# Reading side-chain swaps in a nanobody against Fe(2+) transport protein A

The target is Fe(2+) transport protein A from Escherichia coli O157:H7: MQYTPDTAWKITGFSREISPAYRQKLLSLGMLPGSSFNVVRVAPLGDPIHIETRRVSLVLRKKDLALLEVEAVSC

The starting binder is a 121-residue nanobody: EVQLVESGGGLVKPGGSLRLSCAASGFTGKPDTMAWFRQAPGKEREFVSAIAGSSYTYYVDSVKGRFTISRDNAKNSLYLQMNSLRAEDTAVYYCAAVLYRRRKGLSDMYWGQGTLVTVSS

In silico complex, binder last:
Amino acid sequence: MQYTPDTAWKITGFSREISPAYRQKLLSLGMLPGSSFNVVRVAPLGDPIHIETRRVSLVLRKKDLALLEVEAVSC
Amino acid sequence: EVQLVESGGGLVKPGGSLRLSCAASGFTGKPDTMAWFRQAPGKEREFVSAIAGSSYTYYVDSVKGRFTISRDNAKNSLYLQMNSLRAEDTAVYYCAAVLYRRRKGLSDMYWGQGTLVTVSS
């Protein structure tokens, strides 16, 4: 996935490669299938990536964000 | 106004069963996902189970095989069948719903007030 600032994404699921512990952490933060997030900033080297929802702000490595299955949200 | 109301909590002995219900009202569309979370005294809220659509389910490992999530989309209701209850399942259980609002470009997450489940001898 190519994440760029000011784009929005809807979570459709999780990669089979995600560890159960990490999936549980994301689910506990409210990152459920059907929820969306905005990309706020991408660091100059392309990693990490700052995302936010209505309730939480997260800074994730590109490799961790790749564990989400997503679809782009149209404006 | 969106409301989620949990019911079915109570006191039960270890090995017992409870069925939680969550009635959803005030939605202008169907929630994409509904979920159960729980919060034990002195701990952070944790994910228990979610159902996306009508049949895609997710469970935390500690409840797999004991808890079954289901939903009735016609009634906008969510259920959690809890079997083989253990003391560590004691918590306030919260219903949650995720609604993606296309016009706003972001999803909203809605929470109920919780129902207490106590598992004790």

The site on the target spans a helix carrying Gln24, Leu27 and Ser28, a nonpolar loop with Gly30, Leu32 and Pro33, the Gly34 to Ser36 strand, and positively charged Arg54 and Arg55. Numbering is sequential along each chain, with no antibody scheme.

All structures and effects on binding here are computed, not measured. Each variant is compared with the baseline, the best design so far, and only improvements carry forward.

## Gly105Arg, Leu106Gln and Asp108Glu

Should this variant bind worse than the baseline?

Result: Yes, slightly worse, by prediction. In the baseline, binder Leu106 rests against target Asn38 and Arg54, and binder Asp108 forms a salt bridge with that arginine. The variant has no reliable pose, so the cause is unclear.

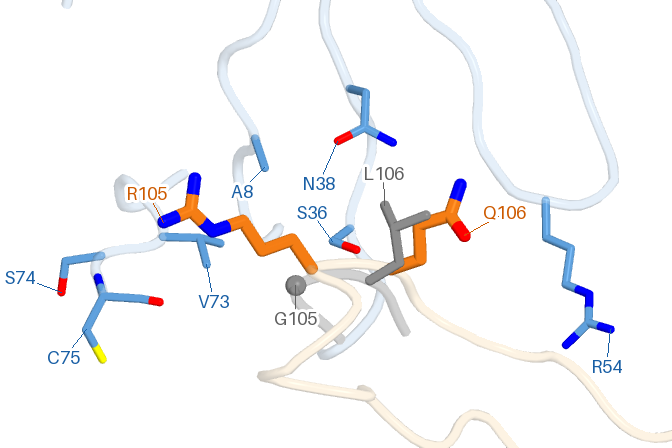
Gly105Arg and Leu106Gln near target Ser36, Asn38 and Arg54, with old side chains gray, new ones orange and target residues blue. In every panel, a dashed line is a polar contact in that particular model; only those that persist from model to model count as bonds in the text.

## Tyr58Glu, Ser107Ile and Met109Glu

Are these swaps an upgrade for binding?

Result: No, a predicted downgrade. Binder Tyr58 originally meets target Phe14 and Pro33, and binder Met109 meets target Gly30 and Leu32. Glutamates may suit these nonpolar surfaces poorly, but the new pose is uncertain.

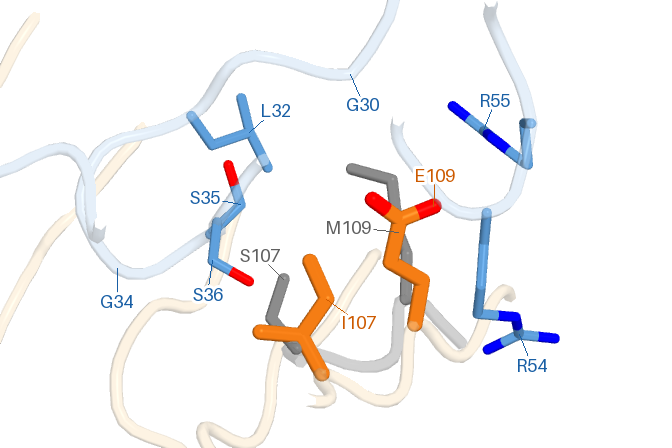
Ser107Ile and Met109Glu near target Leu32, Ser35, Ser36 and Arg55.

## Thr33Ser

Is this swap affinity-enhancing, affinity-reducing or affinity-neutral?

Result: Affinity-neutral, as modelled. Serine keeps the hydrogen bond to the backbone of target Pro33 but, lacking threonine's methyl, loses touch with target Leu32. New contacts from binder Ala52 and Tyr58 may compensate.

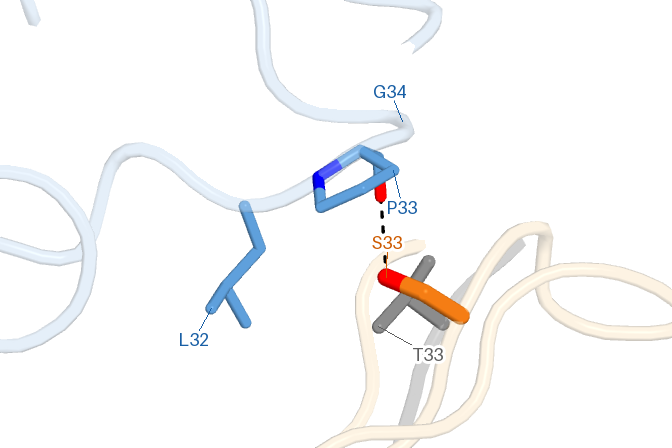
Thr33Ser beside target Leu32, Pro33 and Gly34.

## Gly29Ser, Leu106Thr and Asp108Glu

Should we expect weaker binding from this variant?

Result: Yes, weaker binding is predicted. Binder Gly29 has no steady contact to lose, whereas the other swaps alter partners of target Arg54. Without a dependable pose, none can be singled out.

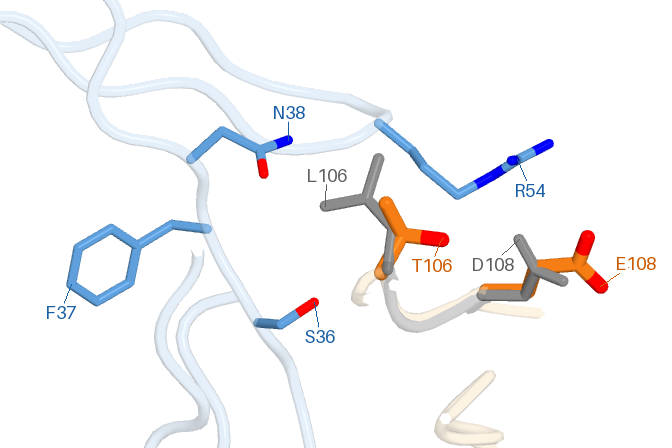
Leu106Thr and Asp108Glu near target Asn38 and Arg54.

## Ala52Ile, Leu106Tyr and Asp108Glu

Does this combination upgrade the baseline?

Result: No, it is a computed downgrade. All three side chains grow, at positions facing target Pro33, Asn38 or Arg54. Crowding is conceivable, but the variant's placement is too uncertain to tell.

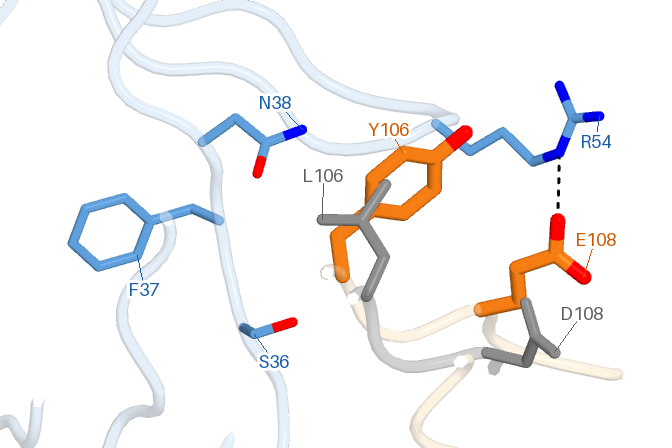
Leu106Tyr and Asp108Glu near target Ser36, Asn38 and Arg54.

## Ala35Ile, Tyr58Met and Ser107Tyr

Do these swaps enhance affinity, reduce it or leave it unchanged?

Result: They greatly reduce predicted affinity. Baseline Ser107 nestles against target Ser35 and hydrogen-bonds to target Ser36. Tyrosine may be too bulky there, though the accompanying swaps and an unreliable pose leave that open.

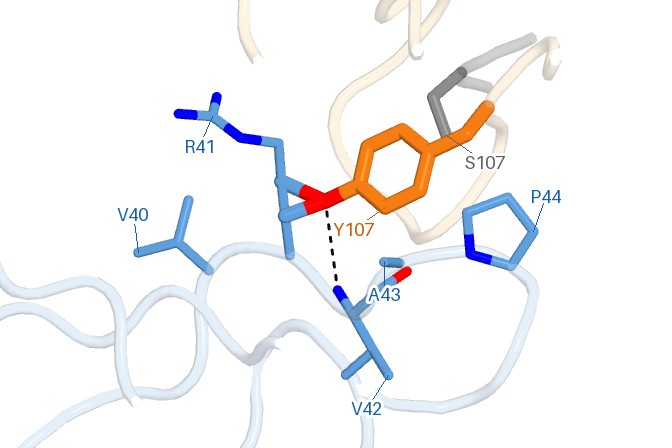
Ser107Tyr near target Val40, Arg41 and Val42, with the old binder laid onto the new pose.

## Asp32Trp, Tyr100Ala and Leu106Phe

Should this variant bind worse than the baseline?

Result: No, about the same is expected. Binder Trp32 gives up the salt bridge to target Lys10, and binder Ala100 loses packing against target Ser36 and Val73. Possibly offsetting this, binder Phe106 reaches target Glu52 and Thr53.

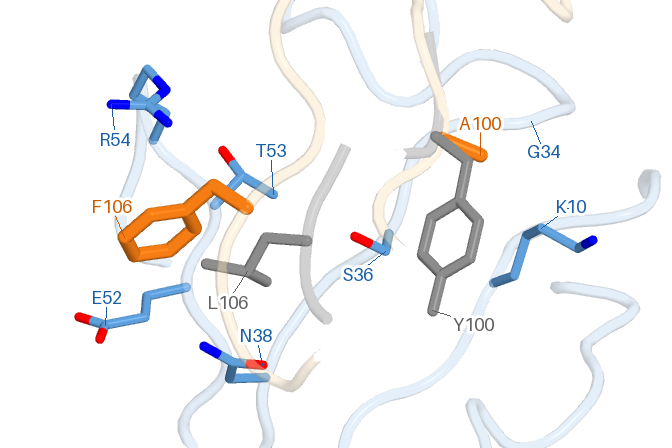
Leu106Phe and Tyr100Ala near target Lys10, Glu52, Thr53 and Arg54.

## Asp32Tyr, Leu99Gly and Arg101Lys

Is this set an upgrade for binding?

Result: Yes, a predicted upgrade, and the new baseline. Binder Tyr32 trades the salt bridge with target Lys10 for packing against target Pro33, keeping its contact with target Gly34. Aromatic rings often sit well against proline. Binder positions 99 and 101 make no steady contact before or after, but could reshape CDR3, so no swap gets sole credit.

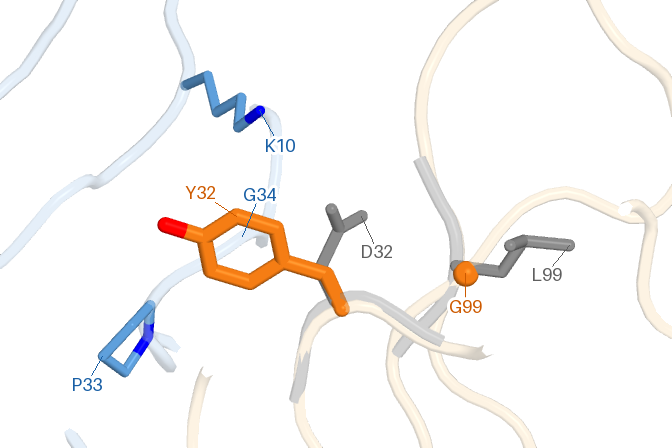
Asp32Tyr and Leu99Gly with target Lys10, Pro33 and Gly34.

## Tyr32Leu

How would you categorise this swap: enhancing, reducing or neutral?

Result: Affinity-reducing, by prediction. Leucine still touches target Gly34 but loses target Pro33, while binder Phe37 and Phe47 lose target Leu32. It may fall short because it supplies neither tyrosine's ring nor aspartate's salt bridge.

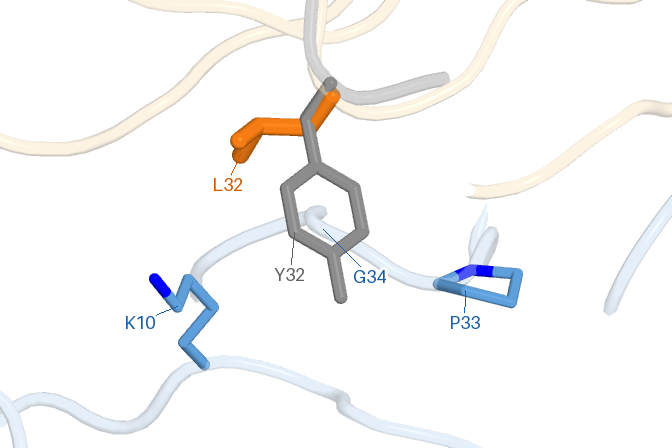
Tyr32Leu near target Lys10, Pro33 and Gly34.

## Leu106Ser

Should this swap weaken binding?

Result: Yes, predicted binding is far worse. Leucine lies against target Ser36, whereas serine hydrogen-bonds to target Asn38 and touches target Thr53 and Arg54. Binder Phe47 also loses packing against target Gln24 and Ser28, suggesting a wider shift that new polar contacts do not repay.

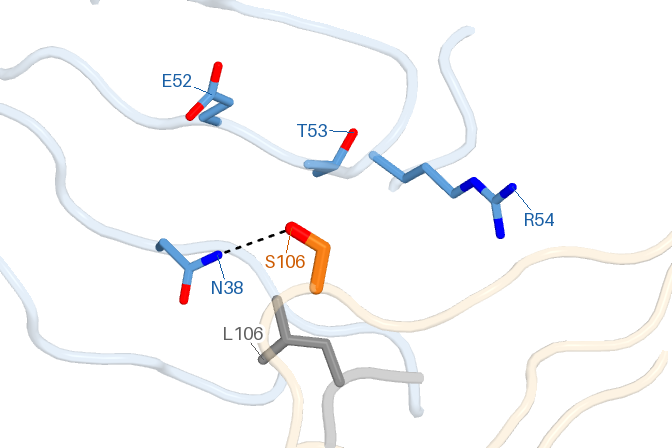
Leu106Ser near target Asn38, Thr53 and Arg54, with the old binder overlaid on the new pose.

## Met109Asp

Is this swap an upgrade over the baseline?

Result: Yes, a modelled upgrade, and it carries forward. Methionine's contacts with target Gly30 and Leu32 give way to a salt bridge with target Arg55. Pairing opposite charges plausibly outweighs the lost packing.

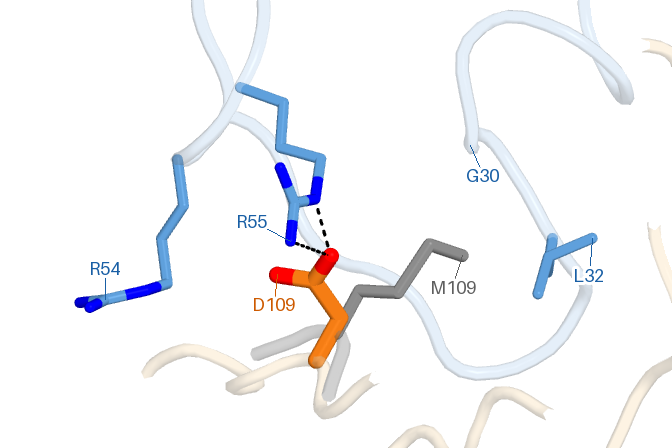
Met109Asp among target Gly30, Leu32, Arg54 and Arg55.

## Ala52Met, Gly53His and Asp109Leu

Is this variant affinity-enhancing, affinity-reducing or affinity-neutral?

Result: Affinity-enhancing, as computed, so all three swaps join the baseline. Binder Leu109 drops the salt bridge and returns to target Gly30 and Leu32. Binder Met52 touches target Pro33, as alanine does, and binder His53 finds no steady partner. Better nonpolar packing is plausible, but the contributions cannot be separated.

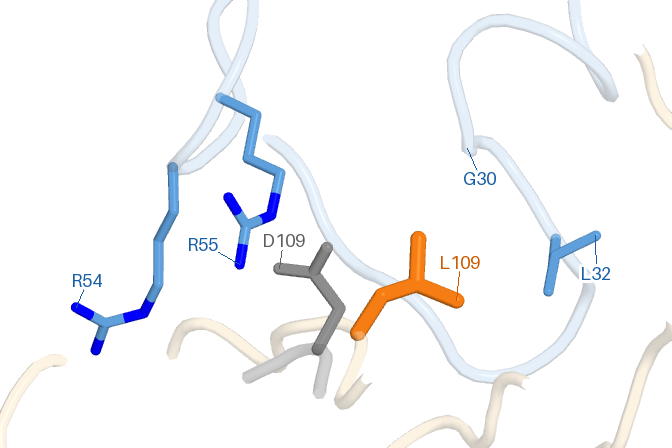
Asp109Leu among target Gly30, Leu32, Arg54 and Arg55.

## Leu109Met

Should this variant bind worse than the baseline?

Result: Yes, worse in the prediction. Methionine keeps target Gly30 and Leu32 and even adds a backbone hydrogen bond to target Arg55, so the contacts do not explain the loss.

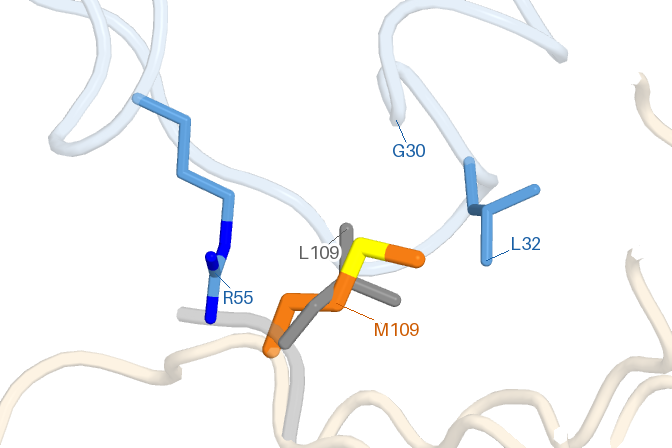
Leu109Met beside target Gly30, Leu32 and Arg55.

## Lys101Val

Does this swap upgrade binding?

Result: No, it is a predicted sideways move. Lysine only grazes target Arg54 and valine has no lasting contact, suggesting that this side chain contributes little directly.

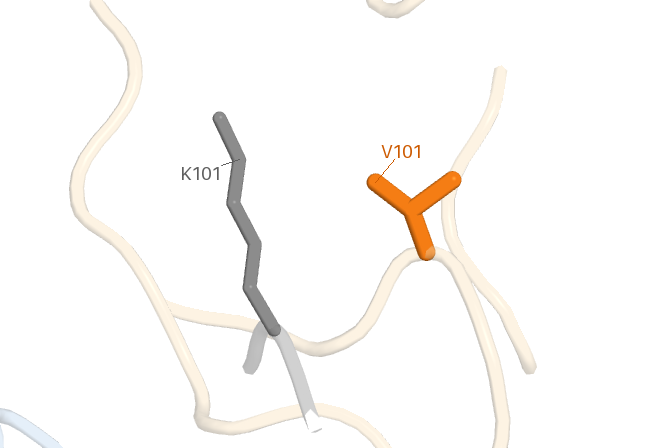
Lys101Val with the old binder laid onto the new pose and no target residue close enough to draw.

## Asp108Gln

Does this swap raise affinity, lower it or leave it alone?

Result: Modelled affinity is about unchanged. Glutamine stays against target Arg54 but loses the salt bridge to target Arg55, which therefore seems dispensable at this position.

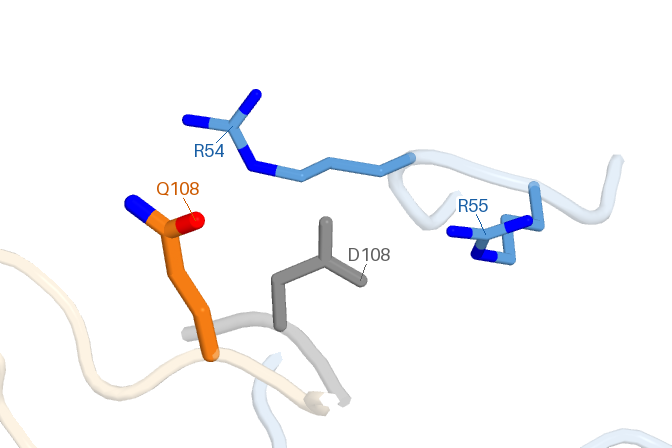
Asp108Gln beside target Arg54 and Arg55.

## Ala35Phe, Lys101Tyr and Leu106His

Should we expect this variant to bind worse?

Result: Yes, far worse, by prediction. Baseline Ala35 brushes target Leu32, and baseline Leu106 lies along target Ser36 to Asn38. A ring at binder position 35 might crowd the interface, but no trustworthy pose confirms it.

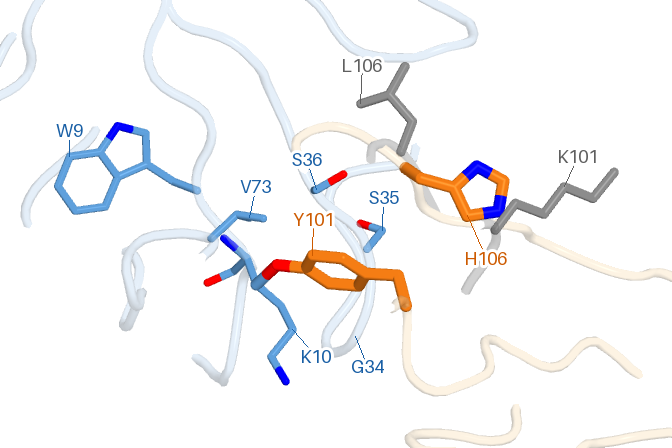
Lys101Tyr and Leu106His near target Lys10, Ser36 and Val73, with the old binder overlaid on the new pose.

## Asp108Thr

Is this swap an upgrade?

Result: Yes, a slight predicted upgrade, and it enters the baseline. Threonine loses the salt bridge to target Arg55 and only skims target Arg54. The hydrogen bond to the backbone of target Gly34 passes from binder Ser107 to binder Tyr100. These changes do not clearly explain the gain.

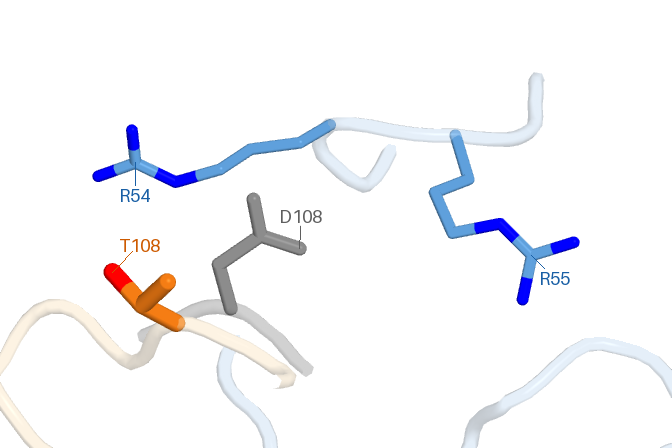
Asp108Thr beside target Arg54 and Arg55.

## Thr33Ser, Met52Ala and Thr108Glu

Would you call these swaps enhancing, reducing or neutral?

Result: Affinity-reducing, as modelled. Binder Glu108 gains a salt bridge to target Arg54, and binder Ala52 still meets target Pro33. However, binder Ser33 and Phe37 lose target Leu32, and binder Phe47 loses target Gln24, perhaps outweighing the new charge pair.

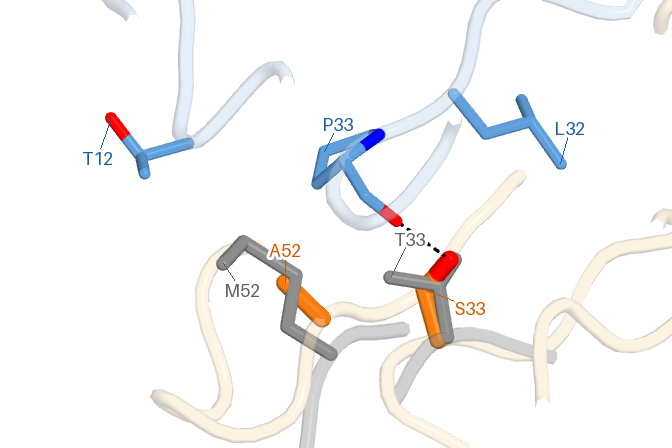
Thr33Ser and Met52Ala near target Thr12, Leu32 and Pro33.

## Tyr32Asp, Lys104Arg and Leu106Asp

Should this variant bind worse than the baseline?

Result: No, predicted binding is about the same. Binder Asp32 exchanges packing against target Pro33 and Gly34 for a salt bridge to target Lys10. Binder Asp106 pairs with target Arg54, while binder position 104 stays peripheral. The charge pairs may balance the lost packing.

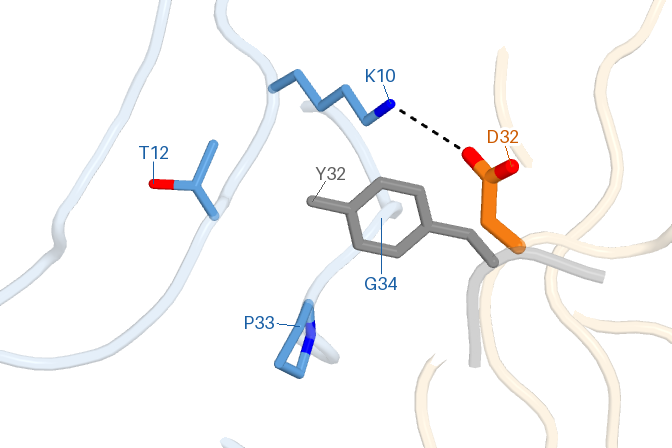
Tyr32Asp near target Lys10, Pro33 and Gly34.

## What this target wants from a binder

The best design carries Asp32Tyr, Ala52Met, Gly53His, Leu99Gly, Arg101Lys, Asp108Thr and Met109Leu. Its interface is confidently modelled, and it is predicted to bind far better than the start.

Its sequence is: EVQLVESGGGLVKPGGSLRLSCAASGFTGKPYTMAWFRQAPGKEREFVSAIMHSSYTYYVDSVKGRFTISRDNAKNSLYLQMNSLRAEDTAVYYCAAVGYKRRKGLSTLYWGQGTLVTVSS

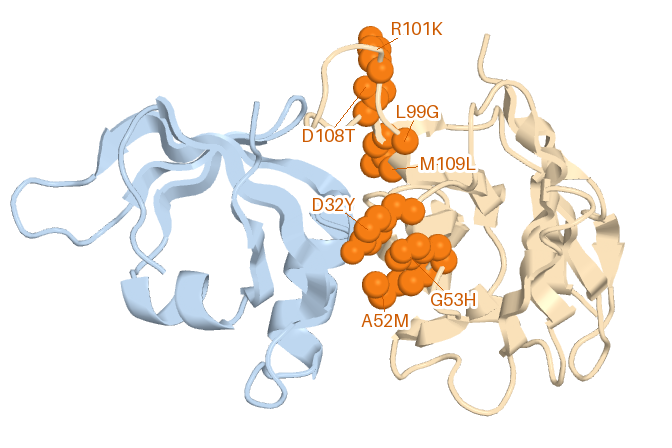
The final complex, with the target pale blue, the binder pale orange and side chains that differ from the start as orange spheres.

The predictions favor largely nonpolar cover for the target's Gly30 to Pro33 loop, supplied by binder Tyr32, Thr33, Met52, Tyr58, Val98 and Leu109. The binder's framework aromatics Phe37 and Phe47, never swapped here, span that loop and the helix. Small, polar binder Ser107 hydrogen-bonds to target Ser36.

At binder position 109, leucine and aspartate each beat methionine in their respective backgrounds, the first facing the loop and the second target Arg55. At binder position 32, tyrosine beats leucine, while aspartate is tolerated alongside other swaps. Binder position 108 needs no charge, and threonine is slightly preferred.

The predictions argue against serine at binder position 106, although phenylalanine and aspartate are tolerated there in combinations. More tentatively, they discourage bulky residues at binder positions 35 and 107, replacing binder Tyr58, and glutamate at binder position 108, all seen only in losing variants with several swaps. An added salt bridge is best weighed against the packing that is lost with it.